# Recognition of a DUF1795 protein by an antibody Fv

The target is a DUF1795 domain-containing protein from Actinomycetota, possibly a single domain of it. Its site spans a helix, strands and loops, mixing hydrophobic and charged side chains.

Target sequence: MPHRSFRWLACRLVPVPNPRKRAAVGLALLLAAGCGGGGGKAKERVVRGEGFTFAAPLGWMVDRRGGVIQVQNGTDLVSVTRYPLLRRFRPELWAKVVPELDRAASAVAKQQAGTVVDPQTVTVGGQRARRYDVRYDRAGRKLTERITFVLREKVEYLLLCRYDRGGPADVCELLLRSFRLAAA

Starting antibody: VH: QVQLVQSGAEVKKPGASVKVSCKGSGYSNSAIKIHWVRQAPGQRLEWIGEIILFLGGLKYNQKFKGRVTLTVDISASTAYMELSSLRSEDTAVYYCARSPFFYHNQNIADIWGQGTLVTVSS VL: DVVMTQSPLSLPVTPGEPASISCRSSQSLVFLNDNNFLNWYLQKPGQSPQLLIYGASNRASGVPDRFSGSGSGTDFTLKISRVEAEDVGVYYCMQTIDFPHTFGQGTKVEIK

A model of the two together, with the target as the first chain:
């Protein structure tokens, strides 16, 4: 009895929390399909951390340990790491900070036997941030990790997302677009 | 040629404090962590905490969080560990070790200092 | 705390023979999709620890090919394909998946 599945667009369809990755399924009202008027966006959830939030695709597995929030589906990964700082970051430190962040990105790339591409300064969560793409190969797959450092006050936030090189970077765009810091 | 050179051995009485230094060549503002690890005689290695040299991000082993203070002097390329209220059980070799700063707390301590023996005796 | 358990604790070997050291953790060390947060160190007599293997299976720079690491999740193995006299010392596994980071008891490898 095969399922008819899902093209739910239901605005609140929830994927089965199944460790298997395929899933496929739609939901309840047939045509639920009928969420036509409200459908249109991929389903998303808000993930809350200490002093920040971001959005991630609904149904991805959330894991929290060691000061890291990770949200994943197969090889696709989003994470945010919060690092308390001993000294307050101030905007005038940016010129000194960038070379240090560039070295951190290079160290990450070296550990992955990969390369840093496209370093740039961007705005994330209303803050000036430094973003890098690290390209590397792992277990026969070609991957990109996008690493973004956001500094405010006495905290550094490391935003990371990973996707297959050449594939869509939609989860990275969602992470960076949706990241928000609580009021200081 | 990154090297970590630690301060010399110390003998302390119970109740005192000790401050061990860890001077690195090649600290030139690379994004690295300095870990502190100790080894009591005949015992396994025990992680004390870490400090990120850039802006001083900190993590401590809860066992030591009332007695240990980690600091850094960037201009001197030196990290410090201070342990207070010493007891005889704190007699150990104290090591500093470097790891590259990584997201996700990956702590790959690849360069170690030579160790500093701290002896606590009455 | 994540408990790390090594076996054996003492491993007398004859030069030229293989050696194998086991490390088991009380929790899975896999995090961030395929990464195992497990390192191996060697502490030679009178010396500081030195890194041998990181991420369960990656040899550190300068480490001879006779050393290899394997395993995932909670069970890990360090192998030395042909033990040499310079390989004596205490071997430690270390987890870095959670705080505090913790080490195994150590495995003393010595020439018999």
């Amino acid at each position: 009895m095969p399922h008819r599945s899902f093209r739910w667009l239901a605005c609140r369809l929830v994927p089965v929390p199944n460790p298997r990755k395929r899933a496929a399924v739609g939901l309840a009202l047939l045509l639920a399909a009928g969420c036509g008027g409200g459908g249109g966006k991929a389903k998303e959830r808000v993930v809350r951390g200490e002093g920040f939030t971001f959005a991630a695709p609904l149904g991805w597995m959330v894991d929290r340990r060691g000061g890291v929030i990770q949200v994943q589906n197969g090889t696709d990964l989003v994470s945010v790491t919060r690092y308390p700082l001993l000294r307050r970051f101030r905007p005038e430190l940016w010129a000194k900070v960038v070379p240090e962040l560039d070295r951190a990105a290079s160290a990450v790339a070296k550990q992955q036997a990969g390369t840093v591409v496209d370093p740039q300064t961007v705005t994330v969560g209303g803050q000036r941030a430094r973003r890098y793409d690290v390209r590397y190969d792992r277990a026969g797959r070609k991957l990109t990790e996008r690493i973004t450092f956001v500094l405010r006050e006495k905290v550094e936030y490391l935003l990371l997302c990973r996707y297959d090189r050449g594939g869509p970077a939609d989860v990275c765009e969602l992470l960076l677009r949706s990241f928000r810091l609580a009021a200081a | 040629q990154v090297q970590l050179v630690q301060s010399g051995a110390e003998v302390k009485k119970p109740g005192a404090s000790v401050k061990v230094s860890c001077k690195g060549s090649g600290y030139s503002n690379s994004a690295i962590k300095i870990h502190w690890v100790r080894q009591a005689p005949g015992q396994r290695l025990e992680w004390i905490g870490e400090i990120i040299l850039f802006l001083g991000g900190l993590k401590y082993n809860q066992k030591f969080k009332g007695r240990v203070t980690l600091t850094v002097d960037i201009s001197a390329s030196t990290a410090y560990m201070e342990l207070s209220s010493l007891r005889s059980e704190d007699t150990a070799v104290y090591y500093c070790a470097r790891s590259p700063f990584f997201y996700h707390n990956q702590n790959i301590a690849d360069i170690w200092g030579q160790g500093t023996l701290v002896t606590v005796s009455s | 705390d994540v408990v790390m358990t090594q076996s054996p604790l003492s491993l007398p070997v004859t030069p030229g023979e293989p050696a194998s050291i086991s490390c088991r953790s009380s929790q899975s060390l896999v995090f961030l999709n395929d990464n195992n947060f497990l390192n191996w160190y060697l502490q030679k007599p009178g010396q500081s620890p030195q890194l041998l293997i990181y991420g369960a299976s990656n040899r550190a720079s300068g480490v001879p090919d006779r050393f290899s690491g394997s395993g995932s999740g909670t069970d890990f193995t360090l192998k030395i394909s042909r033990v040499e006299a310079e390989d004596v010392g205490v071997y430690y596994c270390m987890q870095t998946i959670d705080f505090p980071h913790t080490f195994g008891q150590g495995t003393k490898v010595e020439i018999k």

All structures and binding effects here are computed predictions, and none has been measured. HC and LC mark the antibody's heavy and light chains, each numbered sequentially; unmarked residues belong to the target. Each mutant is compared with its parent, the best design so far.

## HC S to T at position 30, F to I at 102; LC L to R at 32

The HC S30 backbone hydrogen-bonds to E100, HC F102 rests against V108 and Q111, and LC L32 meets Q70 and L77. The short version for these swaps: likely no change in predicted binding, so the parent stays. LC R32 forms a salt bridge with E145 and HC I102 shifts to Y83 and F149, gains perhaps offset by the lost E100 bond.

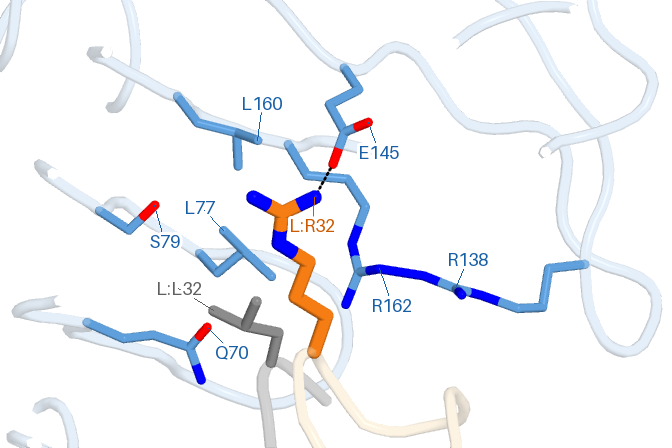
LC L to R at position 32 near L77, E145 and R162, with the old side chain gray, the new orange and the target blue. Each close-up shows one of several predicted models, with close polar atoms joined by dashes; the description keeps to bonds found in a majority of the models.

## HC F to W at position 101, Y to W at 103

HC F101 touches Y83 and F149, while HC Y103 lies against V108, I147 and L160 and hydrogen-bonds to E145. Following these swaps, the antibody is predicted to bind more strongly, and the mutant becomes the parent. HC W101 meets A104 and F149. HC W103 gives up the E145 bond but adds A105, F149 and L158. The larger rings probably fill the hydrophobic space between helix and strands better, though their contributions cannot be separated.

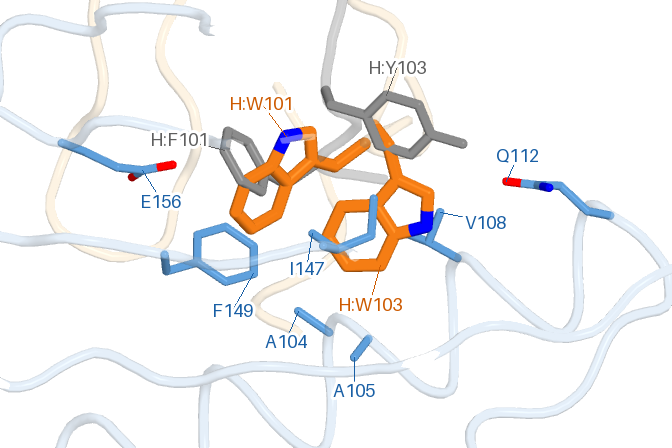
HC F to W at position 101 and Y to W at 103, near A104, V108 and F149.

## LC V to L at position 30, N to D at 33

LC V30 has no steady partner, and LC N33 hydrogen-bonds to the G74 backbone. The mutant's computed affinity roughly matches that of the parent, which is kept. LC D33 pairs with R138 and R162, but LC L32 loses L77 and R162, which may cancel the gain.

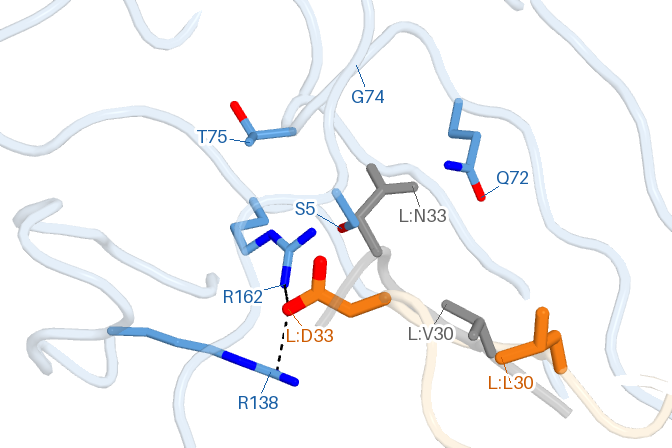
LC V to L at position 30 and N to D at 33, with G74, R138 and R162.

## HC I to F at position 52; LC L to N at 32, F to Y at 99

HC I52 leans on Y83, LC L32 on L77 and LC F99 on G66. Checked in silico, this looks like a downgrade. LC Y99 keeps its contact, but HC F52 leaves Y83 and polar LC N32 only grazes L77, suggesting a loss of hydrophobic packing.

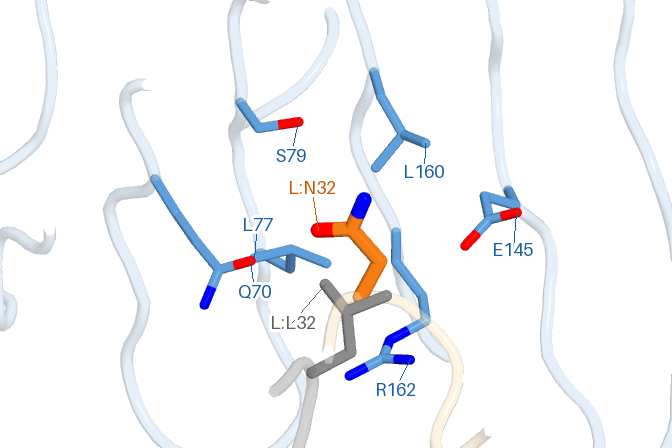
LC L to N at position 32, near Q70, L77 and R162.

## HC G to A at position 57, L to A at 58; LC N to D at 33

HC G57 brushes Y83, while HC L58 and LC N33 bond to the backbones of P84 and G74, respectively. In short, predicted binding is about the same, and the parent stands. HC A57 gains packing against Y83 and LC D33 bridges R138 and R162. Losing the P84 bond and the salt bridge from LC D34 to R138 may balance this.

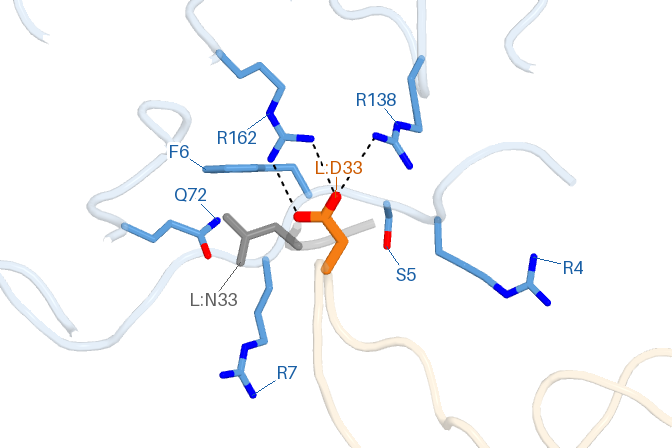
LC N to D at position 33, near R138 and R162.

## HC P to G at position 100; LC I to Y at 97

HC P100 skims Q111, and LC I97 lies along R65. After these swaps, the antibody is expected to bind far more weakly. No reliable bound arrangement emerges, so contacts cannot explain why. Glycine may loosen a loop that proline stiffens, or tyrosine may crowd R65.

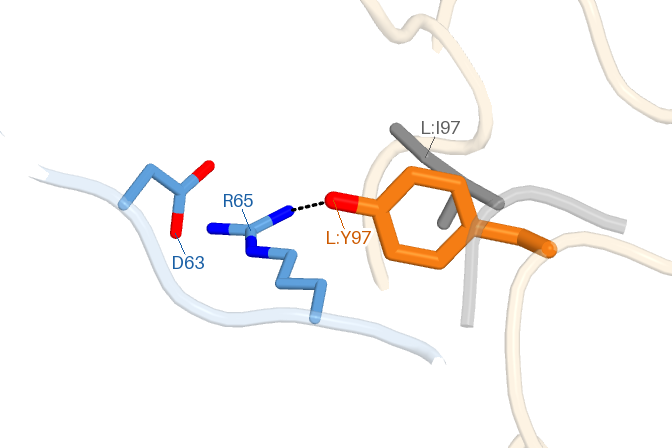
LC I to Y at position 97, with D63 and R65.

## HC S to D at position 30, G to R at 56; LC L to M at 32

HC S30 hydrogen-bonds to E100 and HC G56 to the L86 backbone, while LC L32 engages L77 and R162. Modelled affinity falls relative to the parent. The E100 bond disappears, and LC M32 moves to Q70. HC R56 keeps its backbone bond but approaches R87, where like charges probably repel.

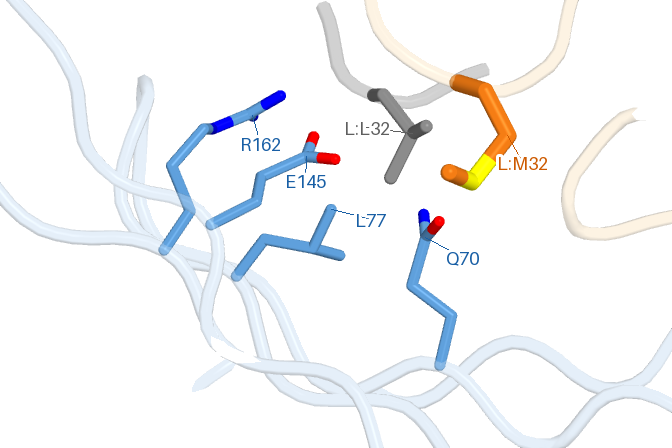
LC L to M at position 32, near Q70, L77 and R162.

## HC L to K at position 55, K to M at 59

HC L55 nestles against L85 and L151. HC K59 touches Y83 and bonds to the G66 and R82 backbones. In silico, this looks like a large downgrade, with no dependable model of the complex. Plausibly, lysine brings charge into a hydrophobic patch while methionine forfeits the hydrogen bonds.

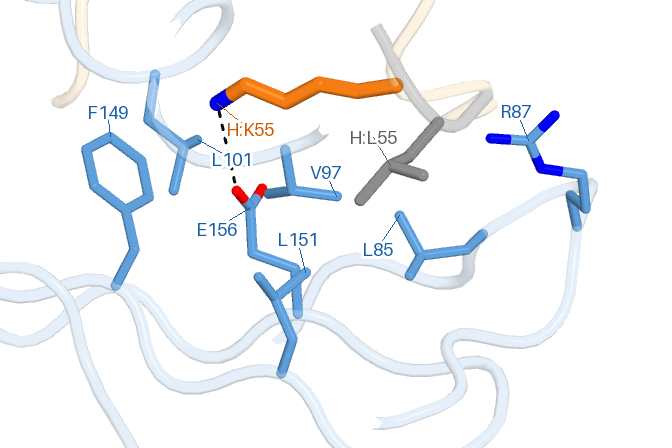
HC L to K at position 55, with L85, V97 and L151.

## HC A to G at position 31; LC N to F at 33, D to T at 34

HC A31 touches A104, LC N33 bonds to G74, and LC D34 pairs with R138. The short prediction: likely worse binding. LC F33 settles against T75, but HC G31 and LC T34 find no steady partners. The ring's contact probably cannot replace the lost packing and salt bridge.

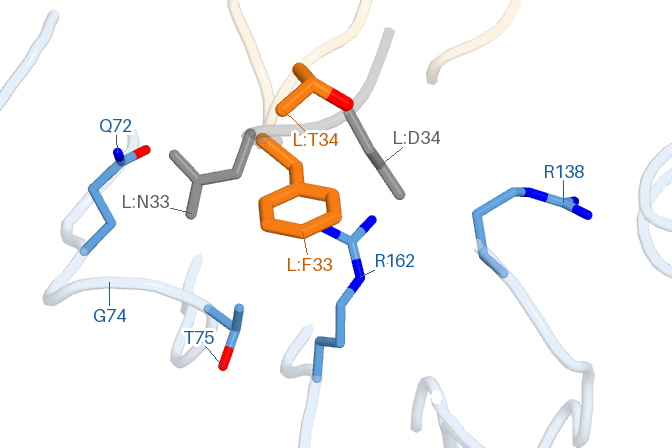
LC N to F at position 33 and D to T at 34, near G74, T75 and R138.

## HC F to Y at position 54; LC N to D at 33, D to E at 98

HC F54 lies against V97, E100 and L101. LC N33 bonds to G74, and LC D98 engages R65 and G66. With these swaps, the antibody is predicted to bind more strongly, and the mutant becomes the parent. HC Y54 sits among L101, A104 and F149 and hydrogen-bonds to E156. LC D33 bridges R138 and R162, while LC E98 keeps the old contacts. Since earlier mutants carrying LC D33 only tie, the tyrosine hydroxyl is a plausible contributor, though it is not tested alone.

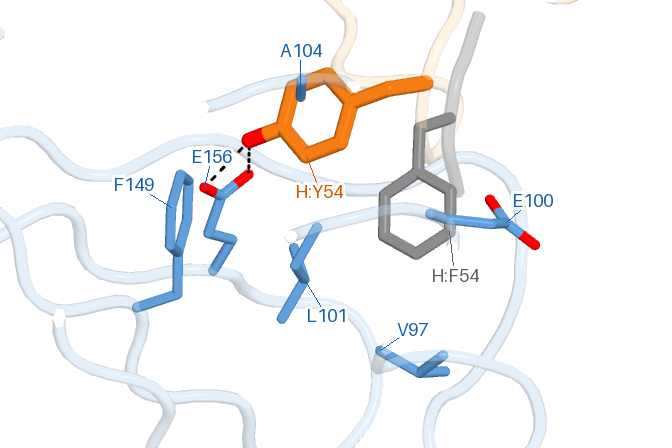
HC F to Y at position 54, near L101, F149 and E156.

## HC A to V at position 31; LC D to G at 34, F to Y at 99

HC A31 now only brushes the helix, LC D34 has no steady partner, and LC F99 covers G66. Computed affinity drops below the parent's. HC V31 meets A104 and A107 and LC Y99 retains G66, so the contacts leave the decline unexplained.

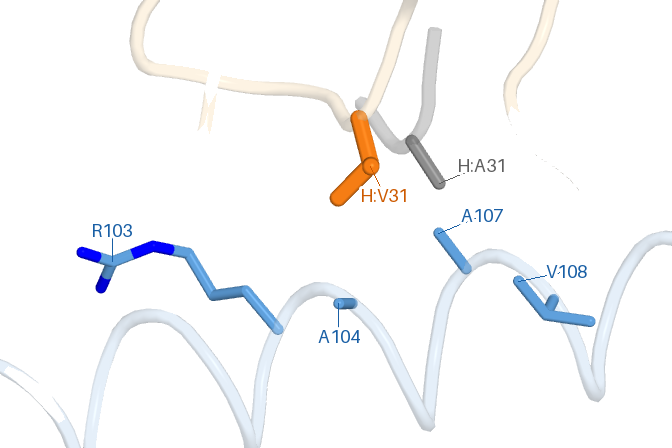
HC A to V at position 31, near A104 and A107.

## HC Y to F at position 54, W to P at 103

HC Y54 bonds to E156, and HC W103 fills the space around V108 and F149. Checked computationally, the pair looks like a downgrade. HC F54 lacks the bonding hydroxyl, and the smaller HC P103 misses A105, I147 and F149. Either loss could be responsible.

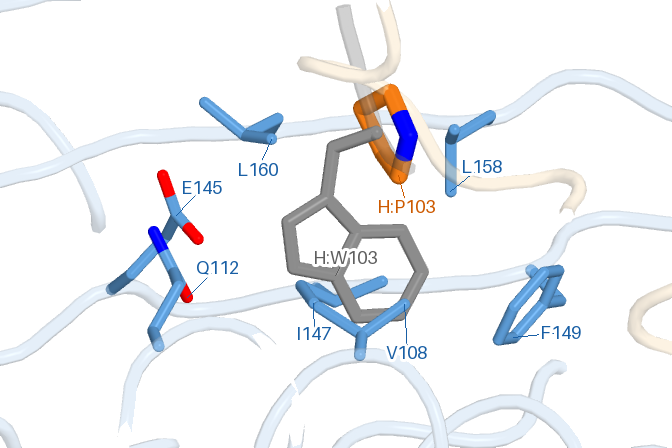
HC W to P at position 103, with V108, I147, F149 and L160.

## HC A to I at position 31, G to W at 56; LC S to D at 28

HC A31 grazes A104, while the backbones of HC G56 and LC S28 bond to L86 and R65, respectively. In brief, predicted binding is far worse. Both bonds survive and HC I31 meets A104, but HC Y54 loses L101, A104 and F149. Added bulk may dislodge that ring.

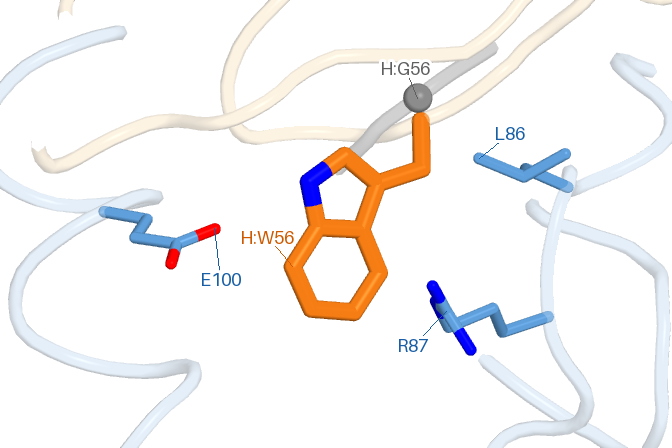
HC G to W at position 56, near L86, R87 and E100.

## HC Y to E at position 54, W to L at 101; LC D to E at 33

HC Y54 bonds to E156 and shares F149 with HC W101, while LC D33 pairs with R138 and R162. Following these swaps, binding is expected to be far weaker. The mutant cannot be placed with confidence, but removing both rings and putting an acid near E156 are plausible causes.

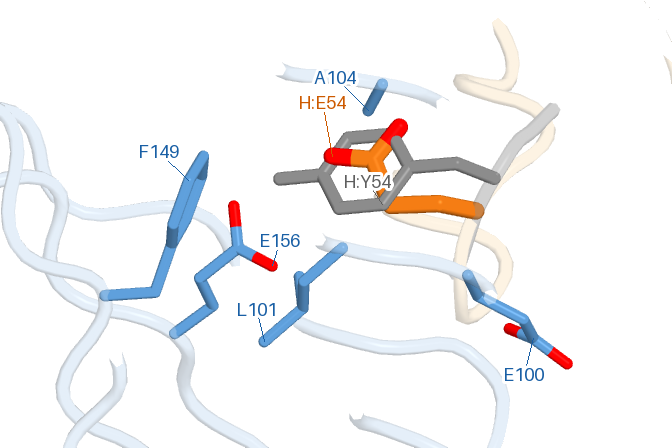
HC Y to E at position 54, with E100, F149 and E156.

## HC G to S at position 56, G to E at 57; LC I to M at 97

HC G56 bonds to L86, HC G57 skims P84 and L85, and LC I97 engages R65 and G66. Predicted affinity falls far below the parent's, and the bound geometry is uncertain. The glycines may let the loop approach closely, although alanine at HC position 57 is tolerated in an earlier mutant.

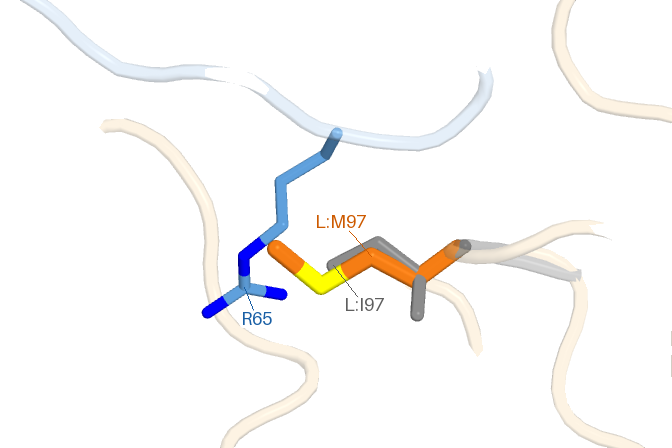
LC I to M at position 97 beside R65, laid onto the parent's pose.

## HC I to L at position 52, L to A at 58

HC I52 touches Y83, and HC L58 rests on L86 and bonds to P84. In silico, this looks like a severe downgrade. HC L52 retains Y83, but the loop's backbone bonds to P84 and L86 vanish, suggesting that it shifts. HC A58 also appears in an earlier tie, so it cannot simply take the blame.

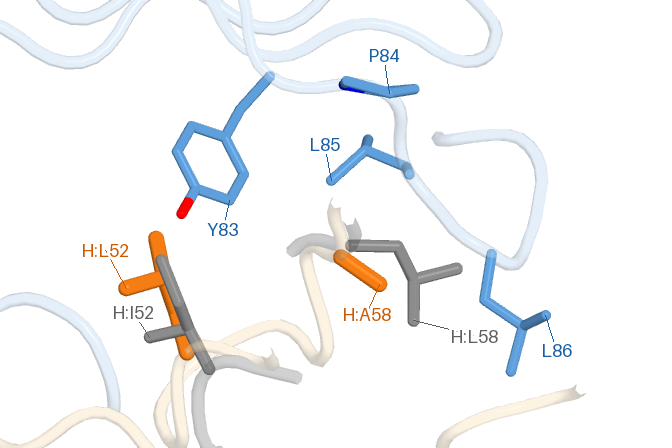
HC I to L at position 52 and L to A at 58, near Y83, P84 and L86.

## The resulting antibody

The best design carries HC Y54, HC W101, HC W103, LC D33 and LC E98. It is predicted to bind far better than the start, with moderate confidence in the modelled interface.

Final sequence: VH: QVQLVQSGAEVKKPGASVKVSCKGSGYSNSAIKIHWVRQAPGQRLEWIGEIILYLGGLKYNQKFKGRVTLTVDISASTAYMELSSLRSEDTAVYYCARSPWFWHNQNIADIWGQGTLVTVSS VL: DVVMTQSPLSLPVTPGEPASISCRSSQSLVFLDDNNFLNWYLQKPGQSPQLLIYGASNRASGVPDRFSGSGSGTDFTLKISRVEAEDVGVYYCMQTIEFPHTFGQGTKVEIK

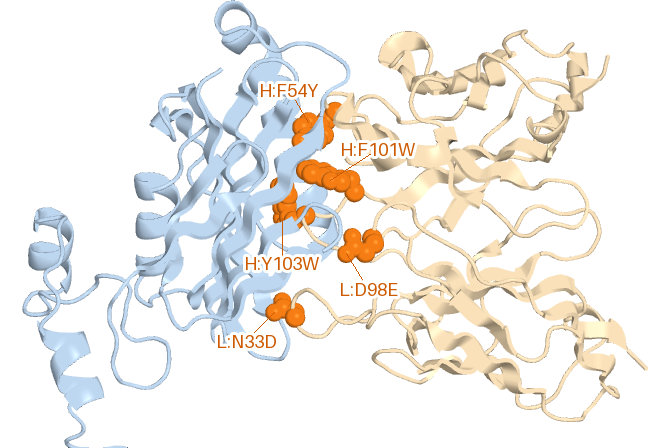
The final complex, with the target pale blue, the antibody pale orange and changed side chains as orange spheres.

## What the target wants

The predictions favor large aromatics at HC positions 101 and 103 against the hydrophobic patch around V108 and F149, and a ring at HC position 54 that can hydrogen-bond to E156. They also favor keeping HC I52, HC L55, HC G56 and HC K59, in a loop whose backbone pairs with P84 and L86. LC F31 and LC I97 supply nonpolar contact with R65. An acid at LC position 33 complements R138 and R162, though its independent benefit is unproven.

Judging from combined swaps, the predictions disfavor charge at HC positions 54 to 57, bulk at HC position 56, smaller residues in place of the tryptophans, and replacement of HC A31 or LC I97.